Interviewer: The target is an FeS cluster biogenesis domain-containing protein from Floccifex.

Target sequence: MQITDNAKAILEKMLKEENKNCLTFFTQGSGCHTRLCMDFIVVSDGNQINGLYVDMSEETSRMLEGIILDAKDGNLVIQSTNSNCSGCSNCSSCDGGCA

Starting minibinder: QPPSIRIFPIPKKKGGYYPVVVVRVNDDELEALARVRGEPAVFTLSAKLSDKEIRAELERLLEARAAQ

A model of the two together, with the target as the first chain:
Amino acid sequence: MQITDNAKAILEKMLKEENKNCLTFFTQGSGCHTRLCMDFIVVSDGNQINGLYVDMSEETSRMLEGIILDAKDGNLVIQSTNSNCSGCSNCSSCDGGCA
Amino acid sequence: QPPSIRIFPIPKKKGGYYPVVVVRVNDDELEALARVRGEPAVFTLSAKLSDKEIRAELERLLEARAAQ
Repeated sequence: MQITDNAKAILEKMLKEENKNCLTFFTQGSGCHTRLCMDFIVVSDGNQINGLYVDMSEETSRMLEGIILDAKDGNLVIQSTNSNCSGCSNCSSCDGGCA
Repeated sequence: QPPSIRIFPIPKKKGGYYPVVVVRVNDDELEALARVRGEPAVFTLSAKLSDKEIRAELERLLEARAAQ
């Protein structure tokens, strides 16, 4: 996962206003209906991306692999660097499992 | 075309921000996820809303949820 300087500026403002220092990413739901959620927490140590503490499980880290967190028009946007053409493969059980 | 996943910094009435993850789930609907009072909250929005309208609606919904 990468964080651009544009995204960092927005995130630092939010962290400061929340009096926090770390981003946390976690999931809600399971299987095909897994949803990404984000919050702010306080840590004394941990992994950093572009000088920001970032907290996530191994599973969430795999979901966010190859993702760039950028900023556009005052919002954070999630971009893919490459082979994240998820859904291009058509033989996945996840594709049909929720209907 | 807008990105399929965006994170909106939604201001709190008393100061601070909710980091709200917004995902397009089909041509007509967005799903927004945030943590409110320590609990995950899910909202459905029209995919036809502009970013300004999304921010306004989320601000309203989050404040109402926080007041429960």

Designer: All structures and binding effects here are inferred by computation, not observed.

Interviewer: Binder Ile5 packs against target Ile78, and their backbones hydrogen-bond. Would p.Ile5Glu leave binding unaffected?

Designer: No, predicted binding drops sharply, and the candidate finds no reliable pose. Losing a hydrophobic contact may be too costly in this setting.

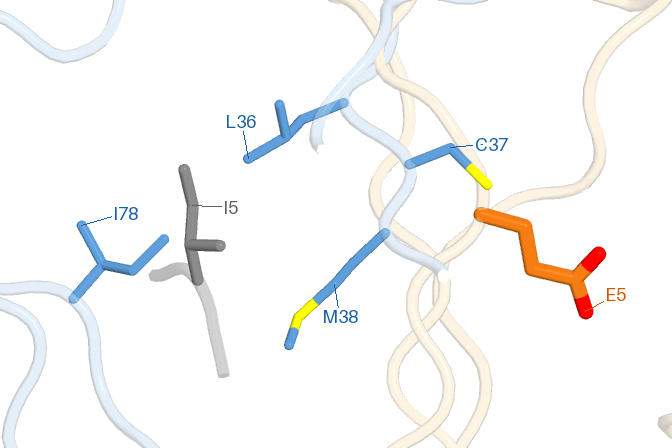
The p.Ile5Glu substitution overlaid on the earlier pose near target Leu36, Cys37, Met38 and Ile78, with the old side chain gray, the new orange and target residues blue. The close-ups each come from a single predicted structure, whose polar contacts are dashed; the text counts only contacts that most of the models share.

Interviewer: Binder Glu59, in the helix, has no consistent target contact. Is p.Glu59Gln deleterious?

Designer: Yes, strongly so in the prediction, with no dependable placement. The contacts don't explain why.

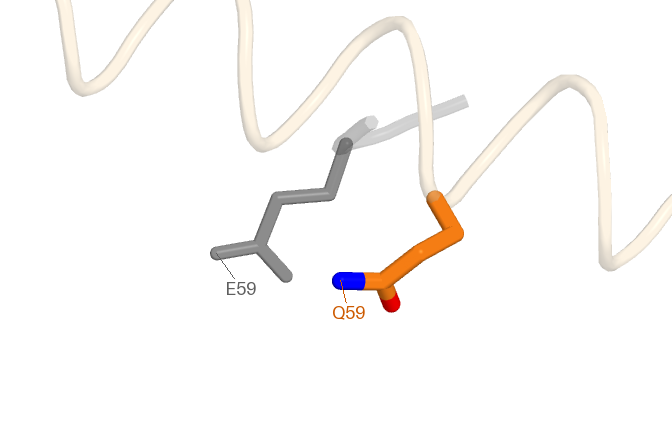
The p.Glu59Gln substitution overlaid on the earlier pose, with no target residue close enough to draw.

Interviewer: Binder Ile7 touches target Met38 and Leu76, pairing backbones with the latter, while Pro19 touches target Met38 and Phe40. Quick check on p.Ile7Ala/p.Pro19Arg: gain, loss or wash?

Designer: A large predicted loss, leaving the pose uncertain. Shrinking one side chain and charging another probably suits this hydrophobic patch poorly, though either could be responsible.

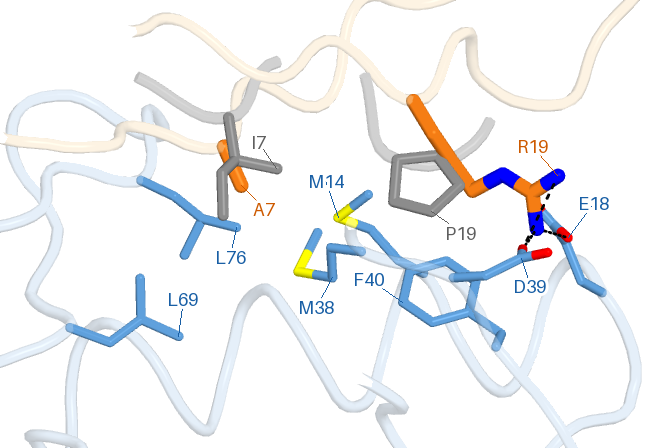
The p.Ile7Ala/p.Pro19Arg substitutions near target Met38, Phe40 and Leu76.

Interviewer: Binder Val21 rests against target Leu36 and Cys37. Would binding stay the same with p.Val21Thr?

Designer: No, predicted binding rises, making this the best design so far. Threonine keeps valine's branched shape and adds a hydrogen bond to the backbone of target Leu36. That plausibly outweighs losing the salt bridge from binder Arg35 to target Asp39.

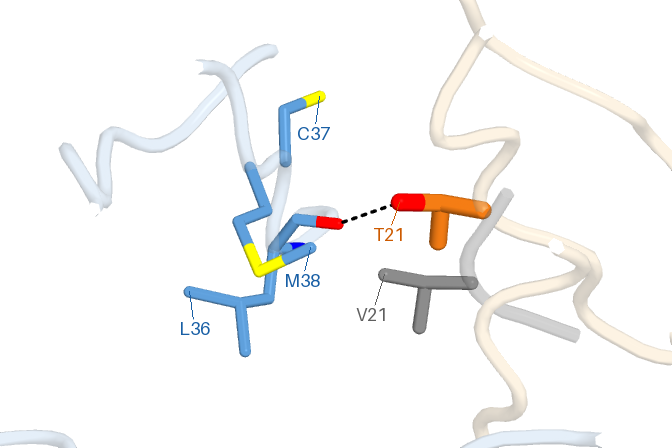
The p.Val21Thr substitution beside target Leu36, Cys37 and Met38.

Interviewer: Binder Tyr17 lies against target Lys13, Met14 and Glu17, and its backbone bonds to target Glu18. Pro19 still meets target Met38 and Phe40. Is p.Tyr17Phe/p.Pro19Phe harmful?

Designer: No, it is predicted to be neutral, and isn't kept. Phe17 preserves the backbone bond and Phe19 also reaches target Met14 and Asp39, but binder Lys12 loses its salt bridge to target Glu18. The changes may cancel.

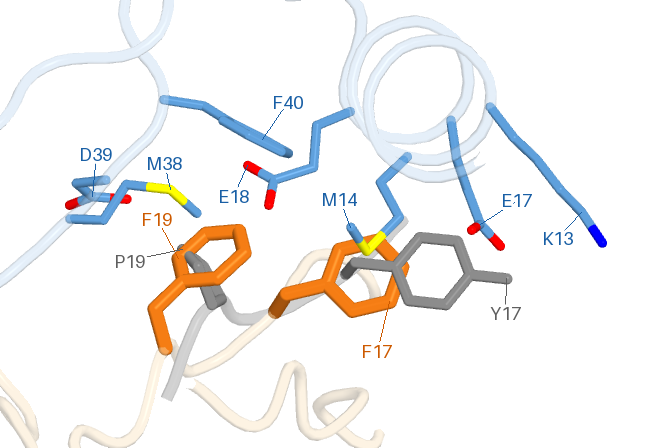
The p.Tyr17Phe/p.Pro19Phe substitutions near target Met14, Glu17, Glu18, Met38 and Phe40.

Interviewer: Binder Arg35, on the third strand, leans on target Phe26. Does p.Arg35Glu gain, lose or break even?

Designer: It loses in the prediction. The glutamate sits close to target Asp39, and the like charges probably repel.

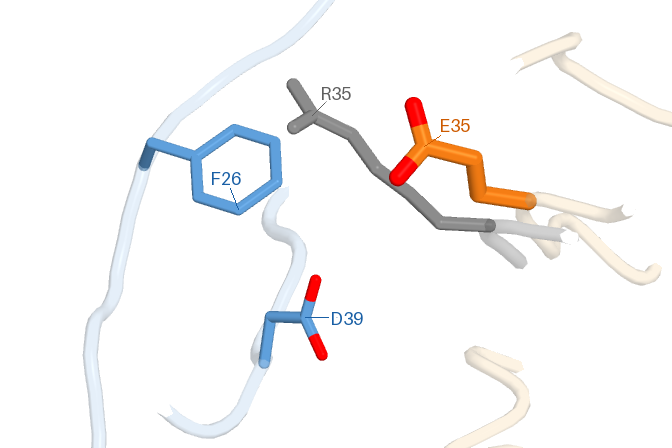
The p.Arg35Glu substitution beside target Phe26 and Asp39.

Interviewer: Binder Ile5 pairs with target Ile78, and Ile7 touches target Met38 and Leu76. Is it true that p.Ile5Tyr/p.Ile7Met leaves binding unchanged?

Designer: No, modelled binding drops. Tyr5 adds contacts with target Arg35 and Leu36, including a hydrogen bond, and Met7 reaches target Met14. But binder Phe8 leaves target Asn75, and Arg6 leaves target Val77. The longer side chains may unsettle the first strand.

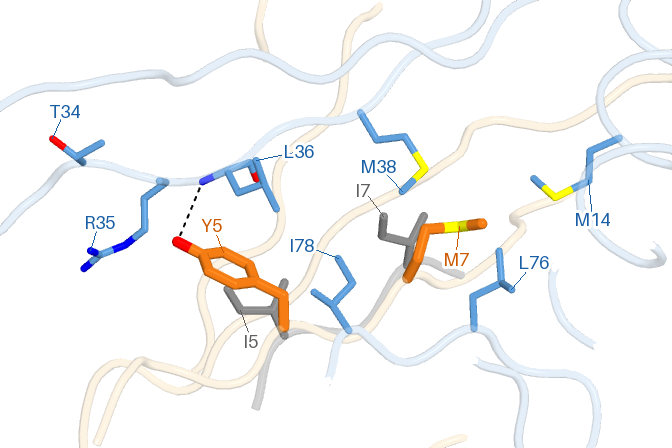
The p.Ile5Tyr/p.Ile7Met substitutions near target Met14, Arg35, Leu36, Leu76 and Ile78.

Interviewer: Binder Thr21 hydrogen-bonds to the backbone of target Leu36. Is p.Thr21Asn deleterious?

Designer: Yes, severely in the model, with no convincing pose. Polarity alone seems insufficient. Asparagine lacks the beta-branching that makes valine and threonine comfortable in a strand.

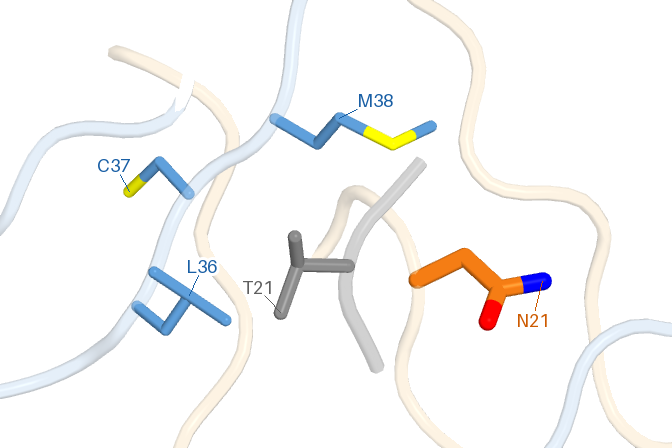
The p.Thr21Asn substitution near target Leu36, Cys37 and Met38.

Interviewer: Binder Pro9 sits against target Met14. Gain, loss or wash for p.Pro9Glu?

Designer: A large predicted loss. Glu9 still touches target Met14, but binder Arg6, Phe8 and Arg55 lose contacts with target Val77, Asn75 and Asp73, respectively. Proline's rigidity may keep this region aligned.

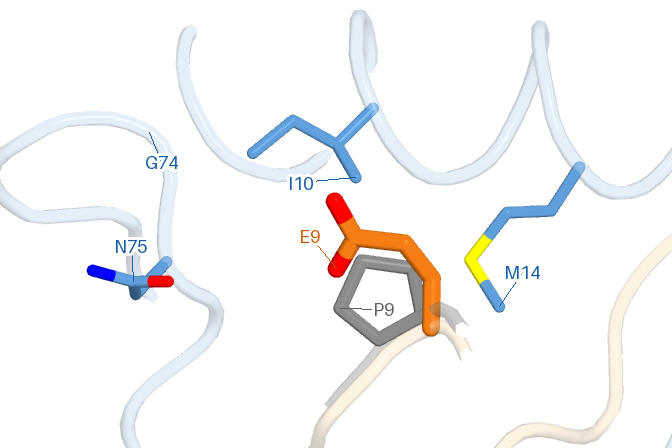
The p.Pro9Glu substitution near target Ile10, Met14, Gly74 and Asn75.

Interviewer: Binder Ile5 pairs with target Ile78, and Arg6 touches target Val77. Would p.Ile5Glu/p.Arg6Gln leave binding unaffected?

Designer: No, predicted binding rises, and this becomes the best design so far. Glu5 keeps the pairing, touches target Arg35 and hydrogen-bonds to the backbone of target Leu36. Gln6 retains its contact and bonds to target Asn75. These bonds may help, but Glu5 alone fared badly before Thr21 was present, so context seems important and neither substitution gets sole credit.

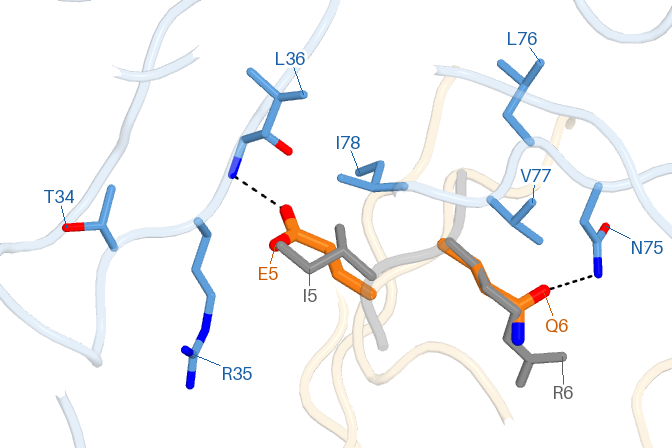
The p.Ile5Glu/p.Arg6Gln substitutions near target Arg35, Leu36, Asn75, Val77 and Ile78.

Interviewer: Binder Pro40, on the fourth strand, currently makes no lasting target contact. Does p.Pro40Ile harm binding?

Designer: No, it is predicted to help, and joins the best design so far. Ile40 packs against target Phe26 and Gln28, and binder Arg35 regains its salt bridge to target Asp39. A branched hydrophobic residue likely suits both the strand and the neighbouring aromatic ring.

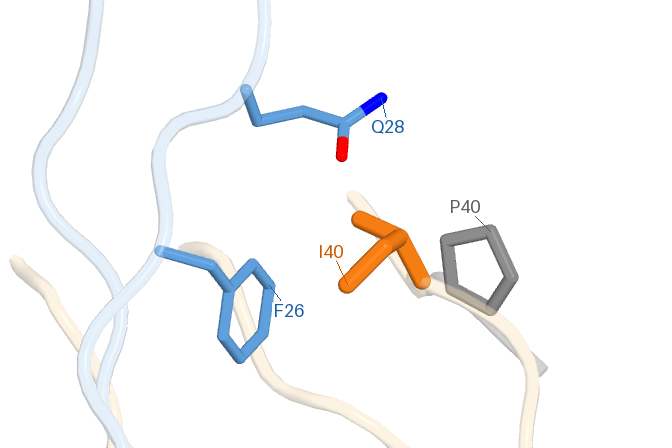
The p.Pro40Ile substitution beside target Phe26 and Gln28.

Interviewer: Binder Ile7 now touches target Met38, Leu76 and Ile78, while binder Arg35 meets target Phe26 and Asp39. Quick check on p.Ile7Thr/p.Arg35Asp: gain, loss or wash?

Designer: A heavy predicted loss, without a trustworthy pose. A hydroxyl among hydrophobic side chains and an acid near target Asp39 could each contribute.

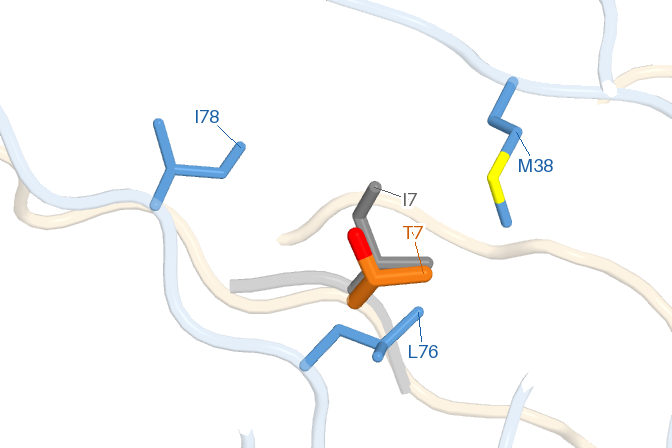
The p.Ile7Thr substitution overlaid on the earlier pose near target Met38, Leu76 and Ile78.

Interviewer: Binder Pro3, in a loop, has no steady partner, and binder Arg35 touches target Phe26 and bridges to Asp39. Would binding be unchanged by p.Pro3Leu/p.Arg35His?

Designer: No, predicted binding falls steeply. The pose shifts, His35 lands on target Met38, and Leu3 finds no regular contact. Histidine is shorter and mostly uncharged, so the missing salt bridge is a plausible cause, though Leu3 may contribute.

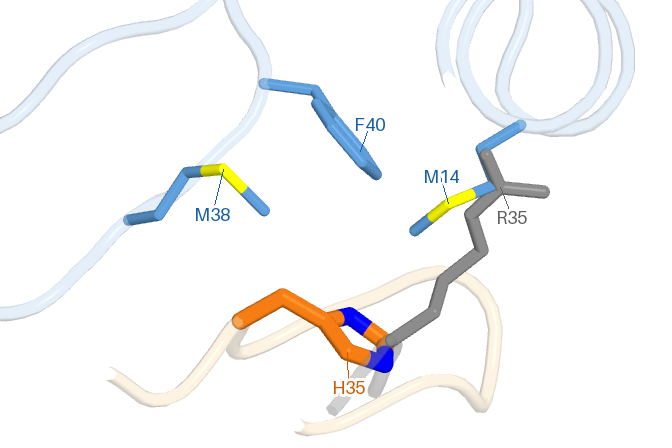
The p.Arg35His substitution near target Met14, Met38 and Phe40, with the old binder overlaid on the new pose.

Interviewer: Binder Glu5 bonds to the backbones of target Leu36 and Ile78. Is p.Glu5Phe deleterious?

Designer: Yes, the predicted damage is large. Phe5 touches both residues but makes neither hydrogen bond. Hydrophobic bulk apparently cannot replace the strand pairing that isoleucine and glutamate can each support.

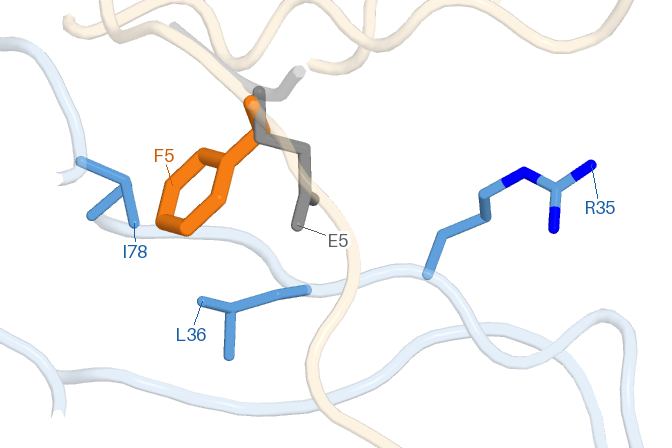
The p.Glu5Phe substitution near target Arg35, Leu36 and Ile78.

Interviewer: Binder Thr21 bonds to target Leu36, and Leu33 touches target Gln28, Arg35 and Cys37. Is p.Thr21Val/p.Leu33Val a gain, a loss or a wash?

Designer: A predicted wash, so it isn't kept. Val21 trades the hydrogen bond for packing on target Leu36 and Cys37. Val33 retains only target Arg35, against which binder Glu31 and Val42 now also pack, perhaps compensating.

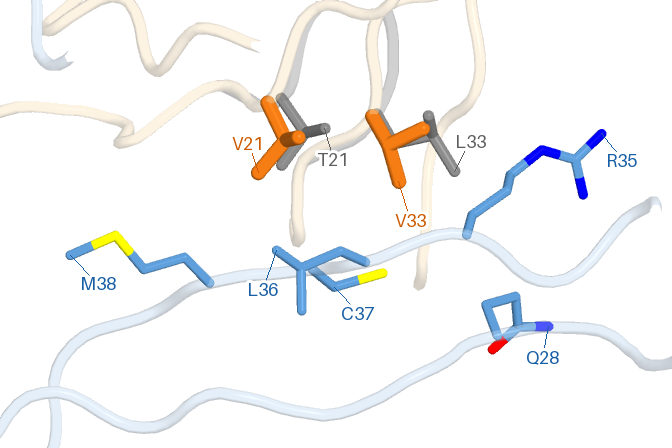
The p.Thr21Val/p.Leu33Val substitutions near target Gln28, Arg35, Leu36 and Cys37.

Interviewer: Binder Tyr18 only grazes target Met14. Would p.Tyr18Gly leave binding unaffected?

Designer: No, modelled binding drops sharply. Gly18 just brushes target Asp39, while binder Glu5 loses its bond to target Leu36, and Gln6 and Phe8 lose contacts with target Asn75. Tyrosine probably supports the binder's own sheet, which glycine would loosen.

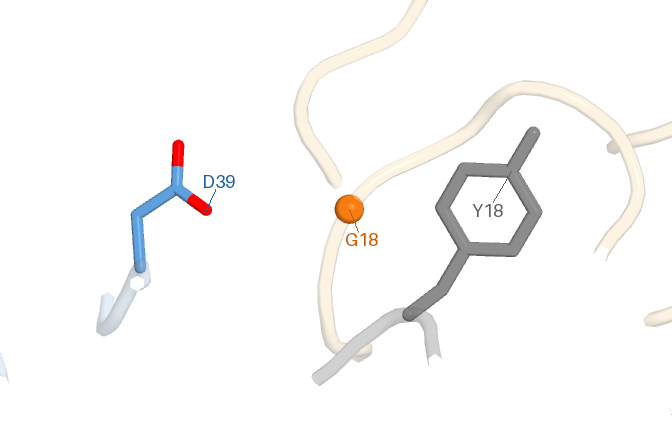
The p.Tyr18Gly substitution near target Asp39.

Interviewer: Binder Pro9 still rests on target Met14. Is p.Pro9Gln detrimental?

Designer: Yes, greatly in the prediction. Gln9 adds contact with target Ile10 and a bond to the backbone of target Gly74, yet binder Glu5, Gln6 and Phe8 each lose an interaction. Neutral glutamine suffers as glutamate does, suggesting that proline's shape matters.

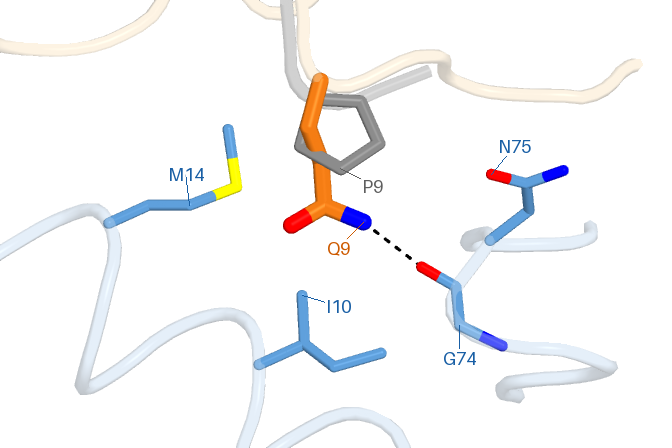
The p.Pro9Gln substitution near target Ile10, Met14, Gly74 and Asn75.

Interviewer: Binder Pro3 lacks a stable contact, and Phe8 lies against target Asn75. Gain, loss or wash for p.Pro3Phe/p.Phe8His?

Designer: A predicted wash, and it isn't kept. Phe3 finds no steady partner, while His8 preserves the contact, perhaps because it also offers a flat ring. Some hydrogen bonds to target Asp73 and Asn75 disappear at little apparent cost.

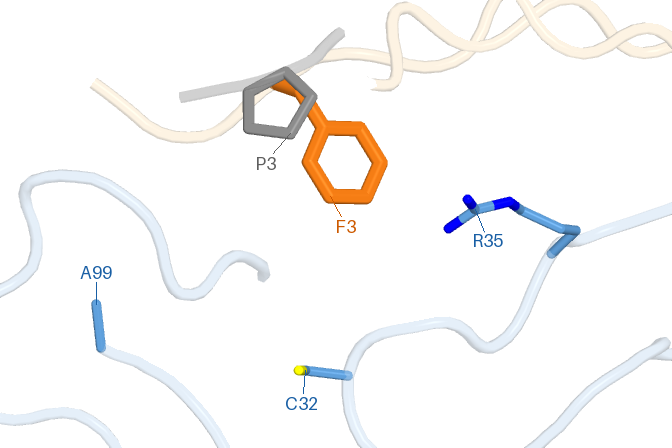
The p.Pro3Phe substitution with target Cys32, Arg35 and Ala99.

Interviewer: Which design comes out best overall?

Designer: The one carrying p.Ile5Glu/p.Arg6Gln/p.Val21Thr/p.Pro40Ile. It is predicted to bind far better than the start, with a confidently modelled interface.

Final sequence: QPPSEQIFPIPKKKGGYYPVTVVRVNDDELEALARVRGEIAVFTLSAKLSDKEIRAELERLLEARAAQ

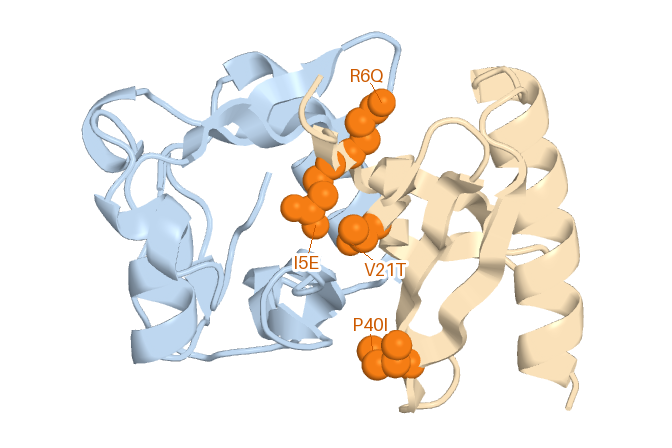
The final complex, with the target pale blue, the binder pale orange and side chains differing from the start as orange spheres.

Interviewer: What does this target want from a binder?

Designer: The predictions favor a strand whose positions 5 and 7 pair with the backbones of target Ile78 and Leu76. Ile7 and Pro19 cover the hydrophobic patch around target Met38, while rigid Pro9 and aromatic Tyr17 meet the helix at target Met14. Glu5 is favored in the company of Gln6 and Thr21. Position 21 suits a small branched residue, position 40 a hydrophobic one against target Phe26, and position 35 an arginine facing target Asp39.

They disfavor acids at binder position 35, replacing Pro9 with long polar residues, phenylalanine at 5 and asparagine at 21. Combinations that shrink Ile7 also fare badly. Tyr18 and Glu59 are best kept, despite having little or no direct contact with the target.